How does a small protein get a grip on a surface that is partly strand and partly meandering loop? The site before us mixes leucines, prolines and aromatic rings with charged side chains and exposed backbone. A partner has to cover the greasy parts while accommodating polar groups that would otherwise be content in water.

Our target is a bacterial Ig-like domain-containing protein from Eubacteriales: MNQIFAWILALFLPLSGTQIQESITPISASLPDWGITVYAEDIRPTGLTLSIHQSGGHPTGQPQFGSDYLLEQLENGAWQPVLPTVQGEIAWDSLAYLVTMSGECQQKILWEPLYGSLSSGTYRIRKSFQDFRDTGDFDTLTLSLVFEIE

We start from a 71-residue minibinder that faces it with four strands and their adjoining loops: MNEAKLIAENKNGVEAFEVSFRGYEVTFIYQPKSDSFMQFVYDADGEQLPSETVDGDEVKALVREYREENA

Predicted structure:
Amino acid sequence: MNQIFAWILALFLPLSGTQIQESITPISASLPDWGITVYAEDIRPTGLTLSIHQSGGHPTGQPQFGSDYLLEQLENGAWQPVLPTVQGEIAWDSLAYLVTMSGECQQKILWEPLYGSLSSGTYRIRKSFQDFRDTGDFDTLTLSLVFEIE
Amino acid sequence: MNEAKLIAENKNGVEAFEVSFRGYEVTFIYQPKSDSFMQFVYDADGEQLPSETVDGDEVKALVREYREENA
């Protein structure tokens, strides 16, 4: 009934009994110091798309991100890492992707080969960004984006 | 103080640990059967650091010690 409003507003109370037609509220998180806003799109049990927008802020280099992310599920009031369903060594590639300055770019994440199809629940994806100036000279900020699997 | 805590496991034997190690917080995803791991390293403020900031083999040794003591 009113579950979307609870997490977007950081409120844990259900909305009043007034039926509110849900406006489209983007599922998003931001790093305002660097002018980065990330939207979660095409959310499926097997993956999602991060739409990464940049505008304003005060980066001192070129913000970038890797392929890596941490996926967690909310269970009993605590975030628990989602565990791989495959055996063997797992490593992220070393590719760096540039944030499109004053624009947008995307990262399509297909987690199914690693984690399988997610069960219904509340999840978050934790993603780090680096404001890169030179090798060994960067700052890191991490965002968390909460989403639901139905 | 360095310490490890098992926080999750699945039917395939993959285990997740939260590890406090030399002032860092590490989420350590361990596969005991292959003795392999994936780790995410955070500073005290919760900001992620490169995974190689902490030697994963040292964290693994702590995790293996914890598992042995709690077997």
């Amino acid at each position: 009934m009113n579950q979307i409003f609870a997490w977007i507003l950081a409120l844990f109370l259900p909305l009043s009994g007034t039926q509110i037609q849900e406006s489209i509220t983007p599922i998003s998180a931001s790093l305002p110091d660097w002018g980065i806003t990330v939207y979660a799109e095409d959310i499926r049990p097997t993956g999602l798309t991060l739409s990464i927008h940049q505008s304003g802020g005060h980066p001192t280099g070129q913000p970038q991100f890797g392929s890596d992310y941490l996926l967690e599920q909310l269970e009993n009031g605590a975030w628990q890492p989602v565990l791989p369903t495959v055996q063997g060594e797992i490593a992220w590639d070393s590719l760096a992707y540039l944030v499109t300055m004053s624009g947008e770019c995307q990262q399509k994440i297909l987690w199914e080969p690693l984690y399988g199809s997610l069960s219904s629940g509340t999840y978050r994806i934790r993603k780090s960004f680096q404001d890169f100036r030179d090798t060994g000279d960067f700052d890191t900020l991490t965002l968390s984006l909460v989403f639901e699997i139905e | 103080m360095n310490e490890a805590k098992l926080i999750a496991e699945n039917k395939n034997g993959v285990e997740a640990f939260e590890v406090s190690f030399r002032g860092y917080e590490v989420t350590f995803i361990y596969q005991p059967k292959s003795d392999s791991f994936m780790q995410f390293v955070y500073d005290a403020d919760g900001e992620q650091l490169p995974s190689e900031t902490v030697d994963g083999d040292e964290v693994k040794a702590l995790v293996r010690e914890y598992r042995e003591e709690n077997a």

Every structure here is a computer model, and every effect on binding is predicted from those models rather than measured. Each mutant is made from the current lead, the best design so far, and compared with it.

## Proline at 47

We begin with E47P, and predicted affinity decreases. Glu47, in a binder loop, lies against the target's Leu141 and hydrogen-bonds to the backbone of Thr142. Proline restricts the loop and has no polar group on its side chain, either of which could disturb this arrangement. The mutant cannot be placed reliably, however, so that remains an inference.

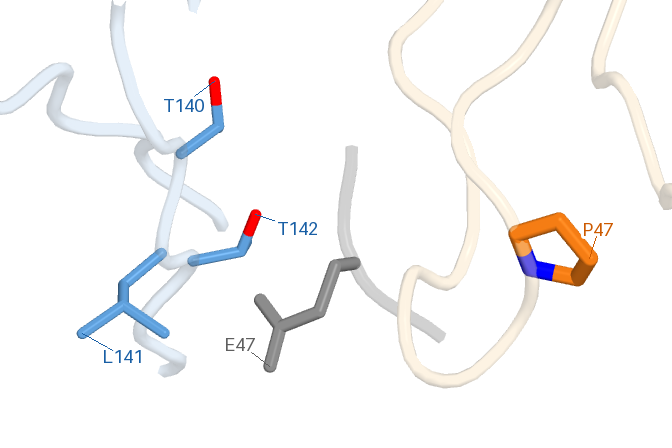
E47P, overlaid on the earlier design's pose near target Thr140, Leu141 and Thr142, with the old side chain gray, the new one orange and target residues blue. Throughout, dashed lines are the polar contacts of just the one model drawn; only those that persist from model to model count as bonds in the text.

## Aromatics at 37 and 48

F37Y/Q48W ranks about the same as the lead. The binder's Phe37, on strand 4, only grazes target Ile90, whereas its loop residue Gln48 hydrogen-bonds to target Ser128 and, through its own backbone, to Thr142. With no dependable model of the mutant complex, we cannot tell whether both mutations are harmless or one offsets the other. We keep neither.

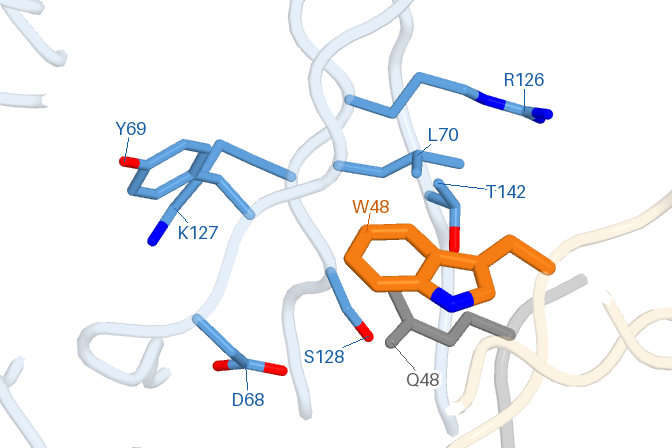
Q48W among target residues including Asp68, Arg126, Ser128 and Thr142.

## Tyrosine at 36

With S36Y, computed binding is essentially unchanged. Ser36, on the binder's strand 4, rests against target Glu89. The much larger ring brings no evident benefit, and its position is uncertain, so serine stays.

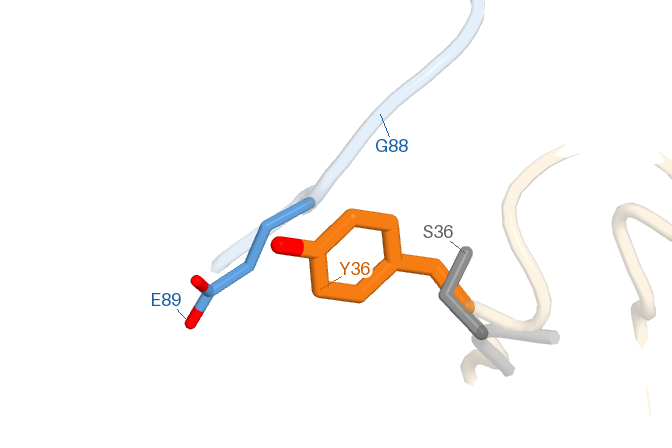
S36Y beside target Gly88 and Glu89.

## Phenylalanine at 42

Y42F is a better predicted binder and becomes the current lead. This strand 4 ring sits against the target's Leu70 and Arg126, with or without its hydroxyl. Elsewhere, binder Ala16 loses touch with target Pro81, and binder Phe40 with Trp92, so the contacts do not explain the gain. Perhaps the hydroxyl, which has no hydrogen-bond partner on the target, is costly to take out of water.

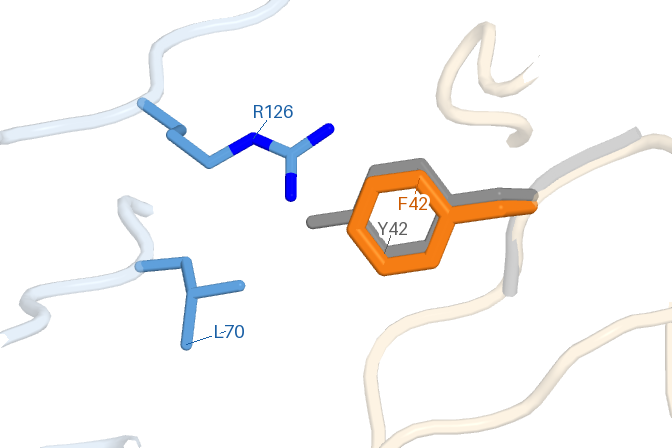
Y42F with target Leu70 and Arg126.

## Threonine at 42

At the same position, F42T sends computed binding down. Threonine keeps no consistent contact with the target. The binder also shifts its hold, gaining hydrogen bonds to target Ile90 while losing those to Gln87 and Gly88. A short side chain apparently cannot replace a ring that reaches both Leu70 and Arg126 on the target. Phe42 stays.

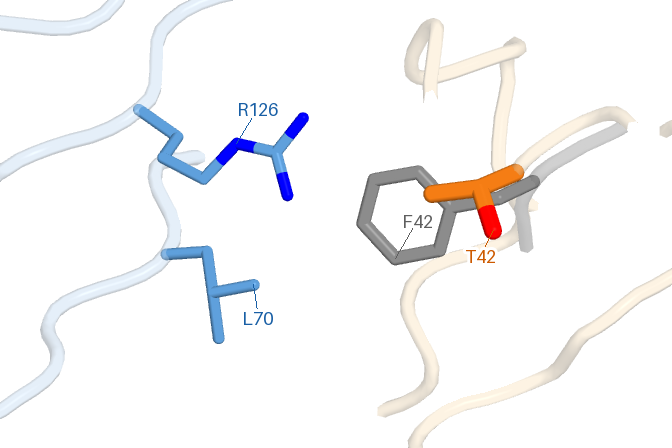
F42T near target Leu70 and Arg126.

## Phenylalanine at 48

Q48F underperforms in silico. Locally it looks attractive: the ring keeps glutamine's contact and backbone hydrogen bond with target Thr142, and adds Tyr69, Leu70 and Arg126. But across the interface, the binder's Ile7, Asn10 and Val14 lose their packing against target Pro81 and Leu83. The local gain may come at the price of a poorer overall fit. Bulk alone is an incomplete explanation, since tryptophan here was neutral alongside F37Y.

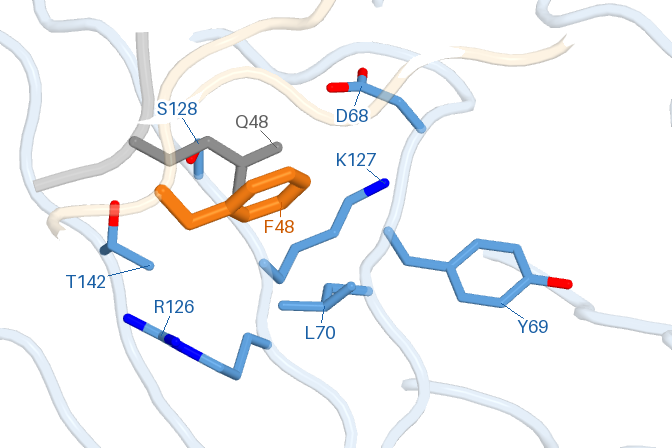
Q48F amid target Tyr69, Leu70, Arg126, Ser128 and Thr142.

## Polar residues at 29 and 42

For I29R/F42N, predicted affinity decreases sharply, and no trustworthy pose emerges. In the lead, Ile29 on strand 3 covers the target's Pro81, Leu83 and Pro84, while Phe42 covers Leu70 and Arg126. Both hydrophobic side chains become polar at once, which plausibly undermines both patches, but we cannot divide the blame.

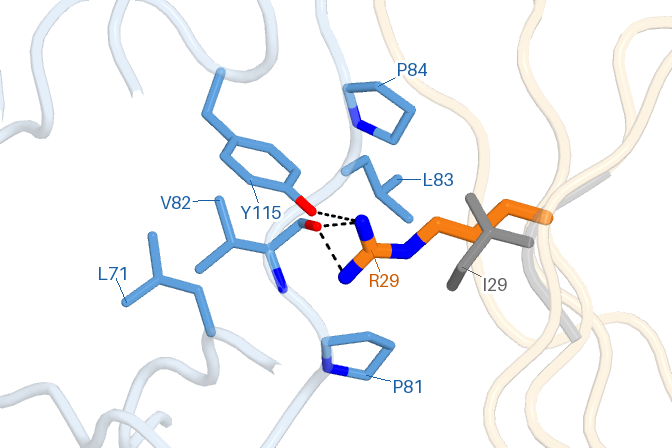
I29R near target Pro81, Leu83 and Pro84.

## Valine at 10

N10V ranks far worse. Asn10, on the binder's strand 1, leans on target Leu83 and hydrogen-bonds to the backbone of Pro84. Valine might seem a natural neighbor for leucine, but it lacks the amide and branches close to the backbone. Either difference could matter; the mutant's placement is too uncertain to say.

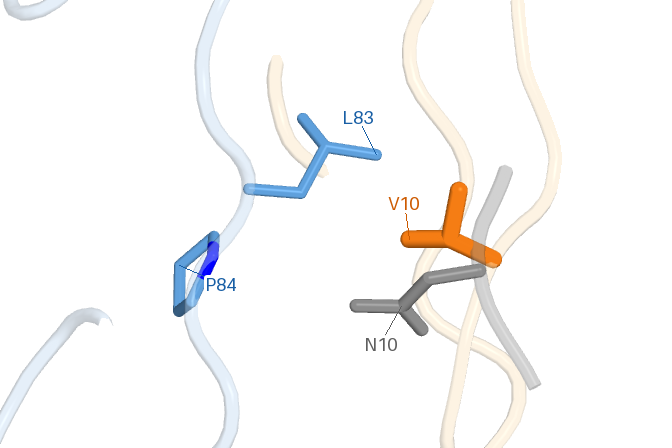
N10V next to target Leu83 and Pro84.

## Methionine at 40

Computed binding goes down steeply with F40M. Phe40, on the binder's strand 4, sits against target Tyr69 and Leu70. Methionine is also hydrophobic, but it trades a flat, rigid face for a flexible chain. We have no reliable structure for it, though the result suggests that greasiness is not enough here.

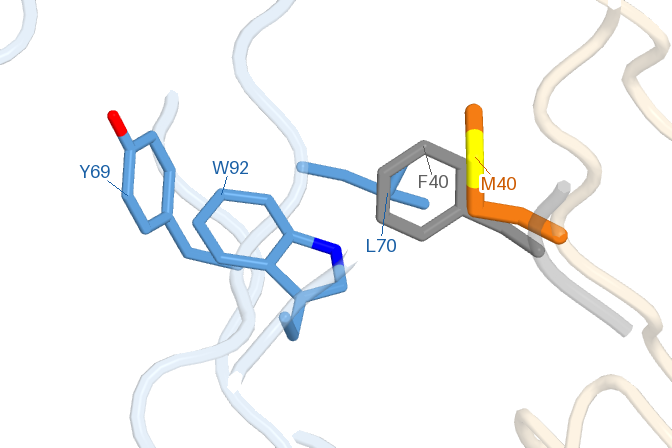
F40M near target Tyr69, Leu70 and Trp92.

## Serine at 16, isoleucine at 40

A16S/F40I is a much poorer predicted binder, again without a settled pose. Ala16, on the binder's strand 2, only brushes target Pro81 and Leu83. Losing the ring at 40 fits what we saw with methionine, but serine brings a hydroxyl near a nonpolar patch and may also contribute.

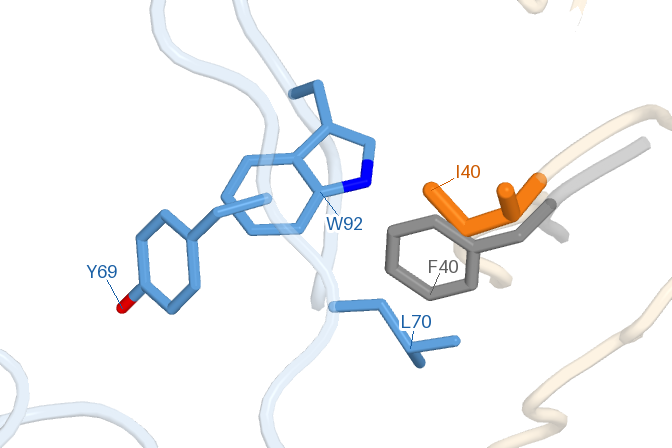
F40I near target Tyr69, Leu70 and Trp92.

## Asparagine at 47

Back in the loop, E47N increases predicted affinity, and we carry it forward. Asparagine keeps the hydrogen bond to the backbone of target Thr142 and also nestles against Leu141, which glutamate no longer does in the lead. Farther away, the backbone of binder Ile7 gains a hydrogen bond to target Gln80, though some packing is lost elsewhere. A short, neutral amide seems to suit this strand, offering the polar group proline lacks without glutamate's charge.

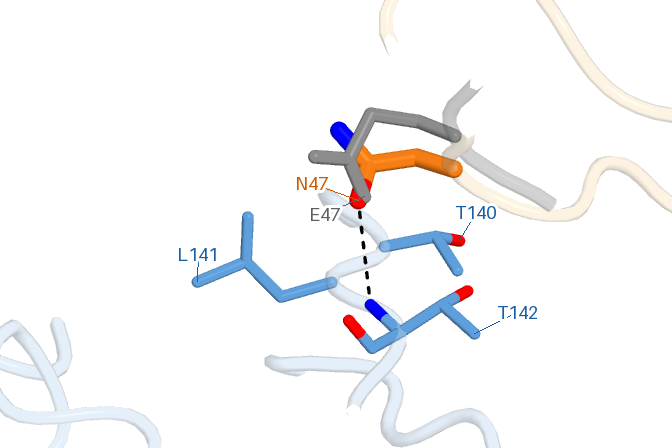
E47N alongside target Thr140, Leu141 and Thr142.

## Threonine at 29

I29T underperforms by a wide margin in silico. Where isoleucine spans the target's Pro81, Leu83 and Pro84, threonine reaches only Pro84. A new contact between binder Thr27 and target Leu70 does not compensate. Both side chains are beta-branched, so size and nonpolar surface are the likely issue, consistent with the earlier mutant carrying arginine here.

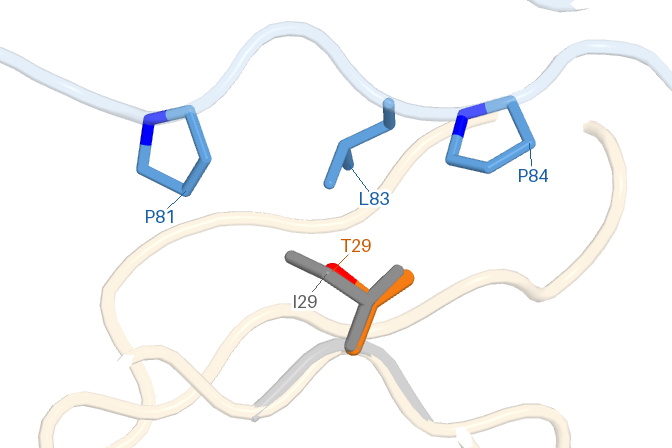
I29T facing target Pro81, Leu83 and Pro84.

## Valine at 7

I7V ranks better, giving us a new lead. On strand 1, valine does what isoleucine did, touching target Pro81 and hydrogen-bonding through its backbone to Gln80. The only added contact is between binder Thr27 and target Leu70. The smaller side chain may let the sheet settle more comfortably, but the contacts offer no clear explanation.

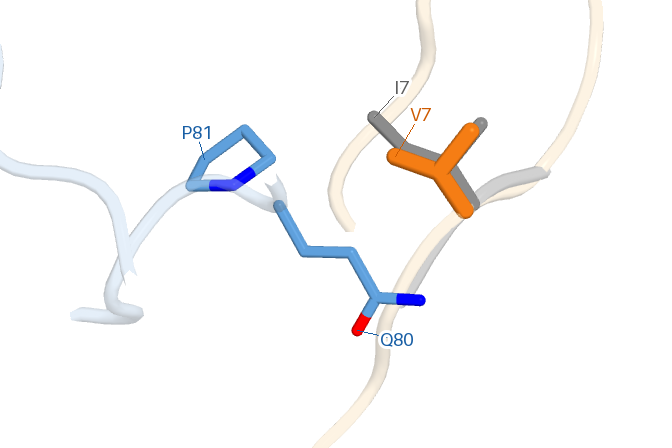
I7V by target Gln80 and Pro81.

## Tryptophan at 40

With F40W, computed binding goes up, and the lead changes again. Phenylalanine sits against the target's Tyr69, Leu70 and Trp92. Tryptophan retains Leu70 and Trp92 and forms a hydrogen bond to the backbone of Tyr69. Its indole supplies the flat face missing from methionine and isoleucine, plus an NH donor, a combination that probably accounts for the gain.

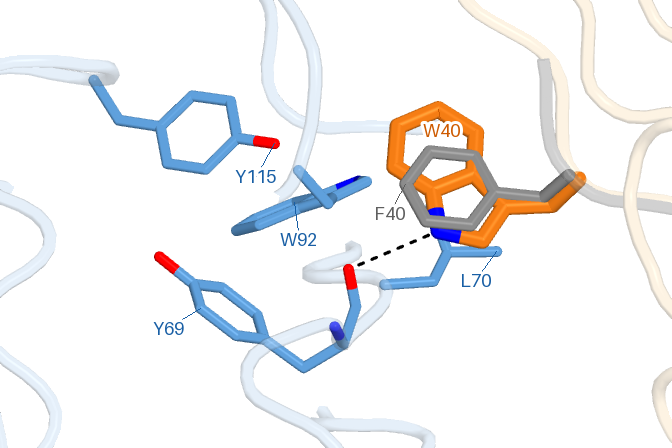
F40W among target Tyr69, Leu70, Trp92 and Tyr115.

## Glutamate at 48

Q48E causes a large decrease in predicted affinity. The shape hardly changes, and the hydrogen bonds to target Ser128 and Thr142 survive. What is new is a negative charge close to the target's Asp68. Repulsion is the likely cause, and it would explain why the uncharged replacements cost less. We keep glutamine.

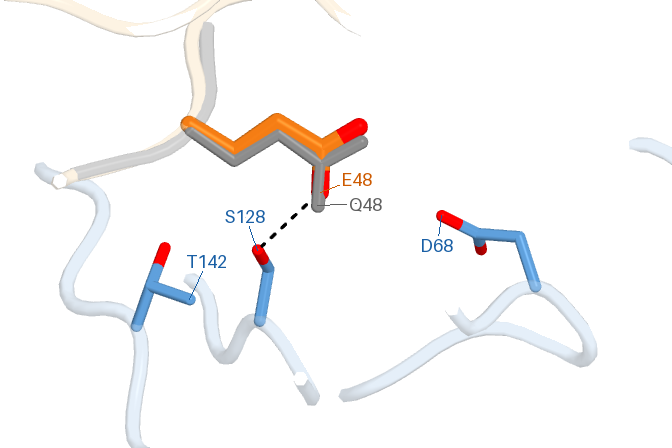
Q48E with target Asp68, Ser128 and Thr142.

## Longer side chains at 7 and 10

V7I/N10Q ranks far worse than the lead. Binder Ile7 touches target Pro81 but loses the backbone hydrogen bond to Gln80. Binder Gln10 still lies against target Leu83, but its hydrogen bond moves from the backbone of Pro84 to that of Leu83. Isoleucine already ranked below valine at 7, so we cannot charge the whole loss to glutamine, although its extra length may fit poorly.

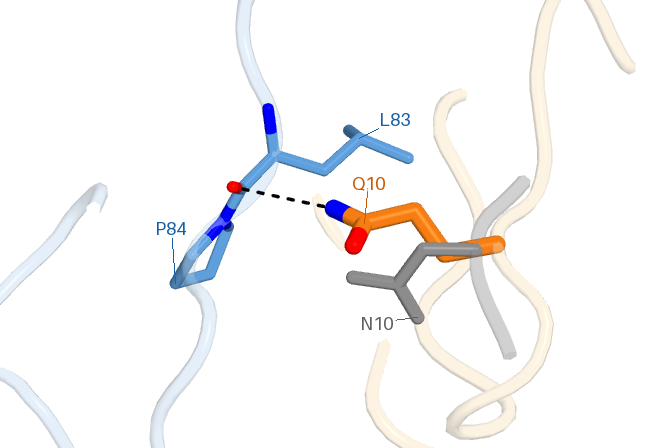
N10Q beside target Leu83 and Pro84.

## Glycine at 15, tyrosine at 18

E15G/E18Y outperforms the lead in silico, and both strand 2 mutations are kept. Binder position 15 only skims target Leu83, before and after. Binder Glu18 sits near the like-charged target Glu72; tyrosine instead hydrogen-bonds to Glu72 and the backbone of Trp79, and lays its ring against Trp79 and Pro81. Nearby contacts rearrange, and binder Asn10 loses its hydrogen bond to target Pro84. Turning repulsion into attraction is an appealing explanation, but neither mutation is tested alone.

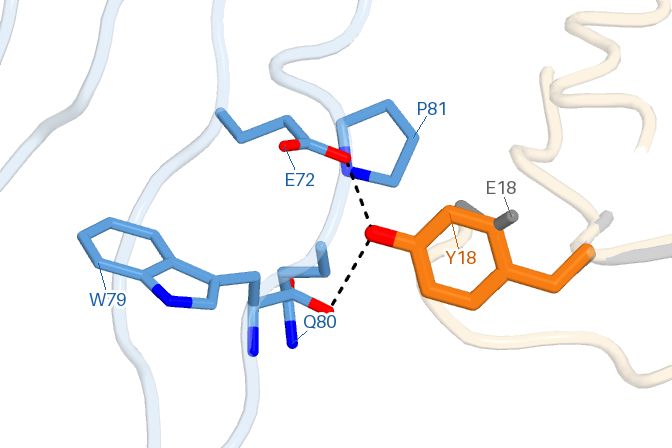
E18Y with target Glu72, Trp79, Gln80 and Pro81.

## Phenylalanine at 40

The reversion W40F is a poorer predicted binder. Phenylalanine touches the target's Tyr69, Leu70 and Trp92, but cannot make the hydrogen bond to the Tyr69 backbone. Binder Tyr18 also loses its packing against target Trp79. Tryptophan is thus preferred in both backgrounds, supporting a role for its NH, and it stays.

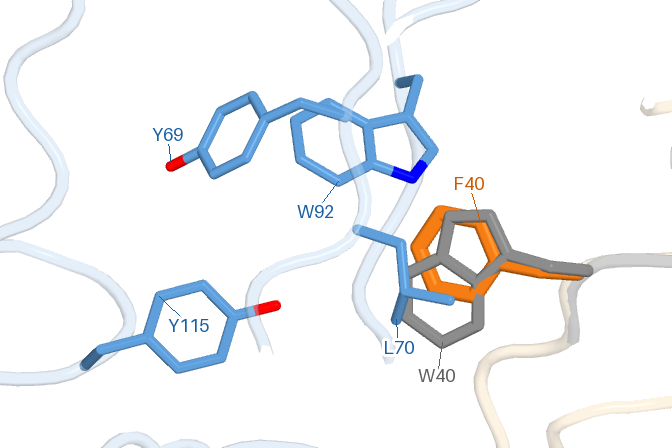
W40F among target Tyr69, Leu70, Trp92 and Tyr115.

## What this target asks for

The best design carries I7V/E15G/E18Y/F40W/Y42F/E47N. It ranks far better than the start, and its interface is modelled with confidence.

Its sequence is: MNEAKLVAENKNGVGAFYVSFRGYEVTFIYQPKSDSFMQWVFDADGNQLPSETVDGDEVKALVREYREENA

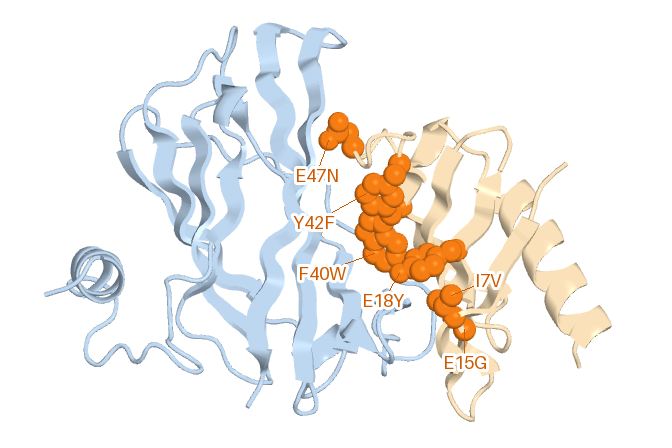
The final complex, with the target pale blue, the binder pale orange and side chains that differ from the start as orange spheres.

Around the target's Leu70, the predictions favor aromatic rings: tryptophan at binder position 40, hydrogen-bonding to the Tyr69 backbone, and phenylalanine at 42, reaching Arg126. Over the target's stretch from Gln80 to Pro84, they favor the nonpolar bulk of isoleucine at 29, a compact valine at 7 and asparagine at 10, although that asparagine's hydrogen bond is absent from the final model. Tyrosine at 18, seen only together with glycine at 15, appears well matched to target Glu72 and Trp79. In the binder's loop, neutral amides do best, with Asn47 against target Leu141 and Thr142, and Gln48 at Ser128 and Thr142.

The predictions argue against giving up the rings at 40 and 42, making 29 polar, or placing valine at 10, proline at 47 or phenylalanine at 48. They also warn against acidic side chains near the target's Asp68 and, probably, Glu72. Overall, they favor well-fitted hydrophobic surfaces, with uncharged polar groups placed where the target offers them a partner.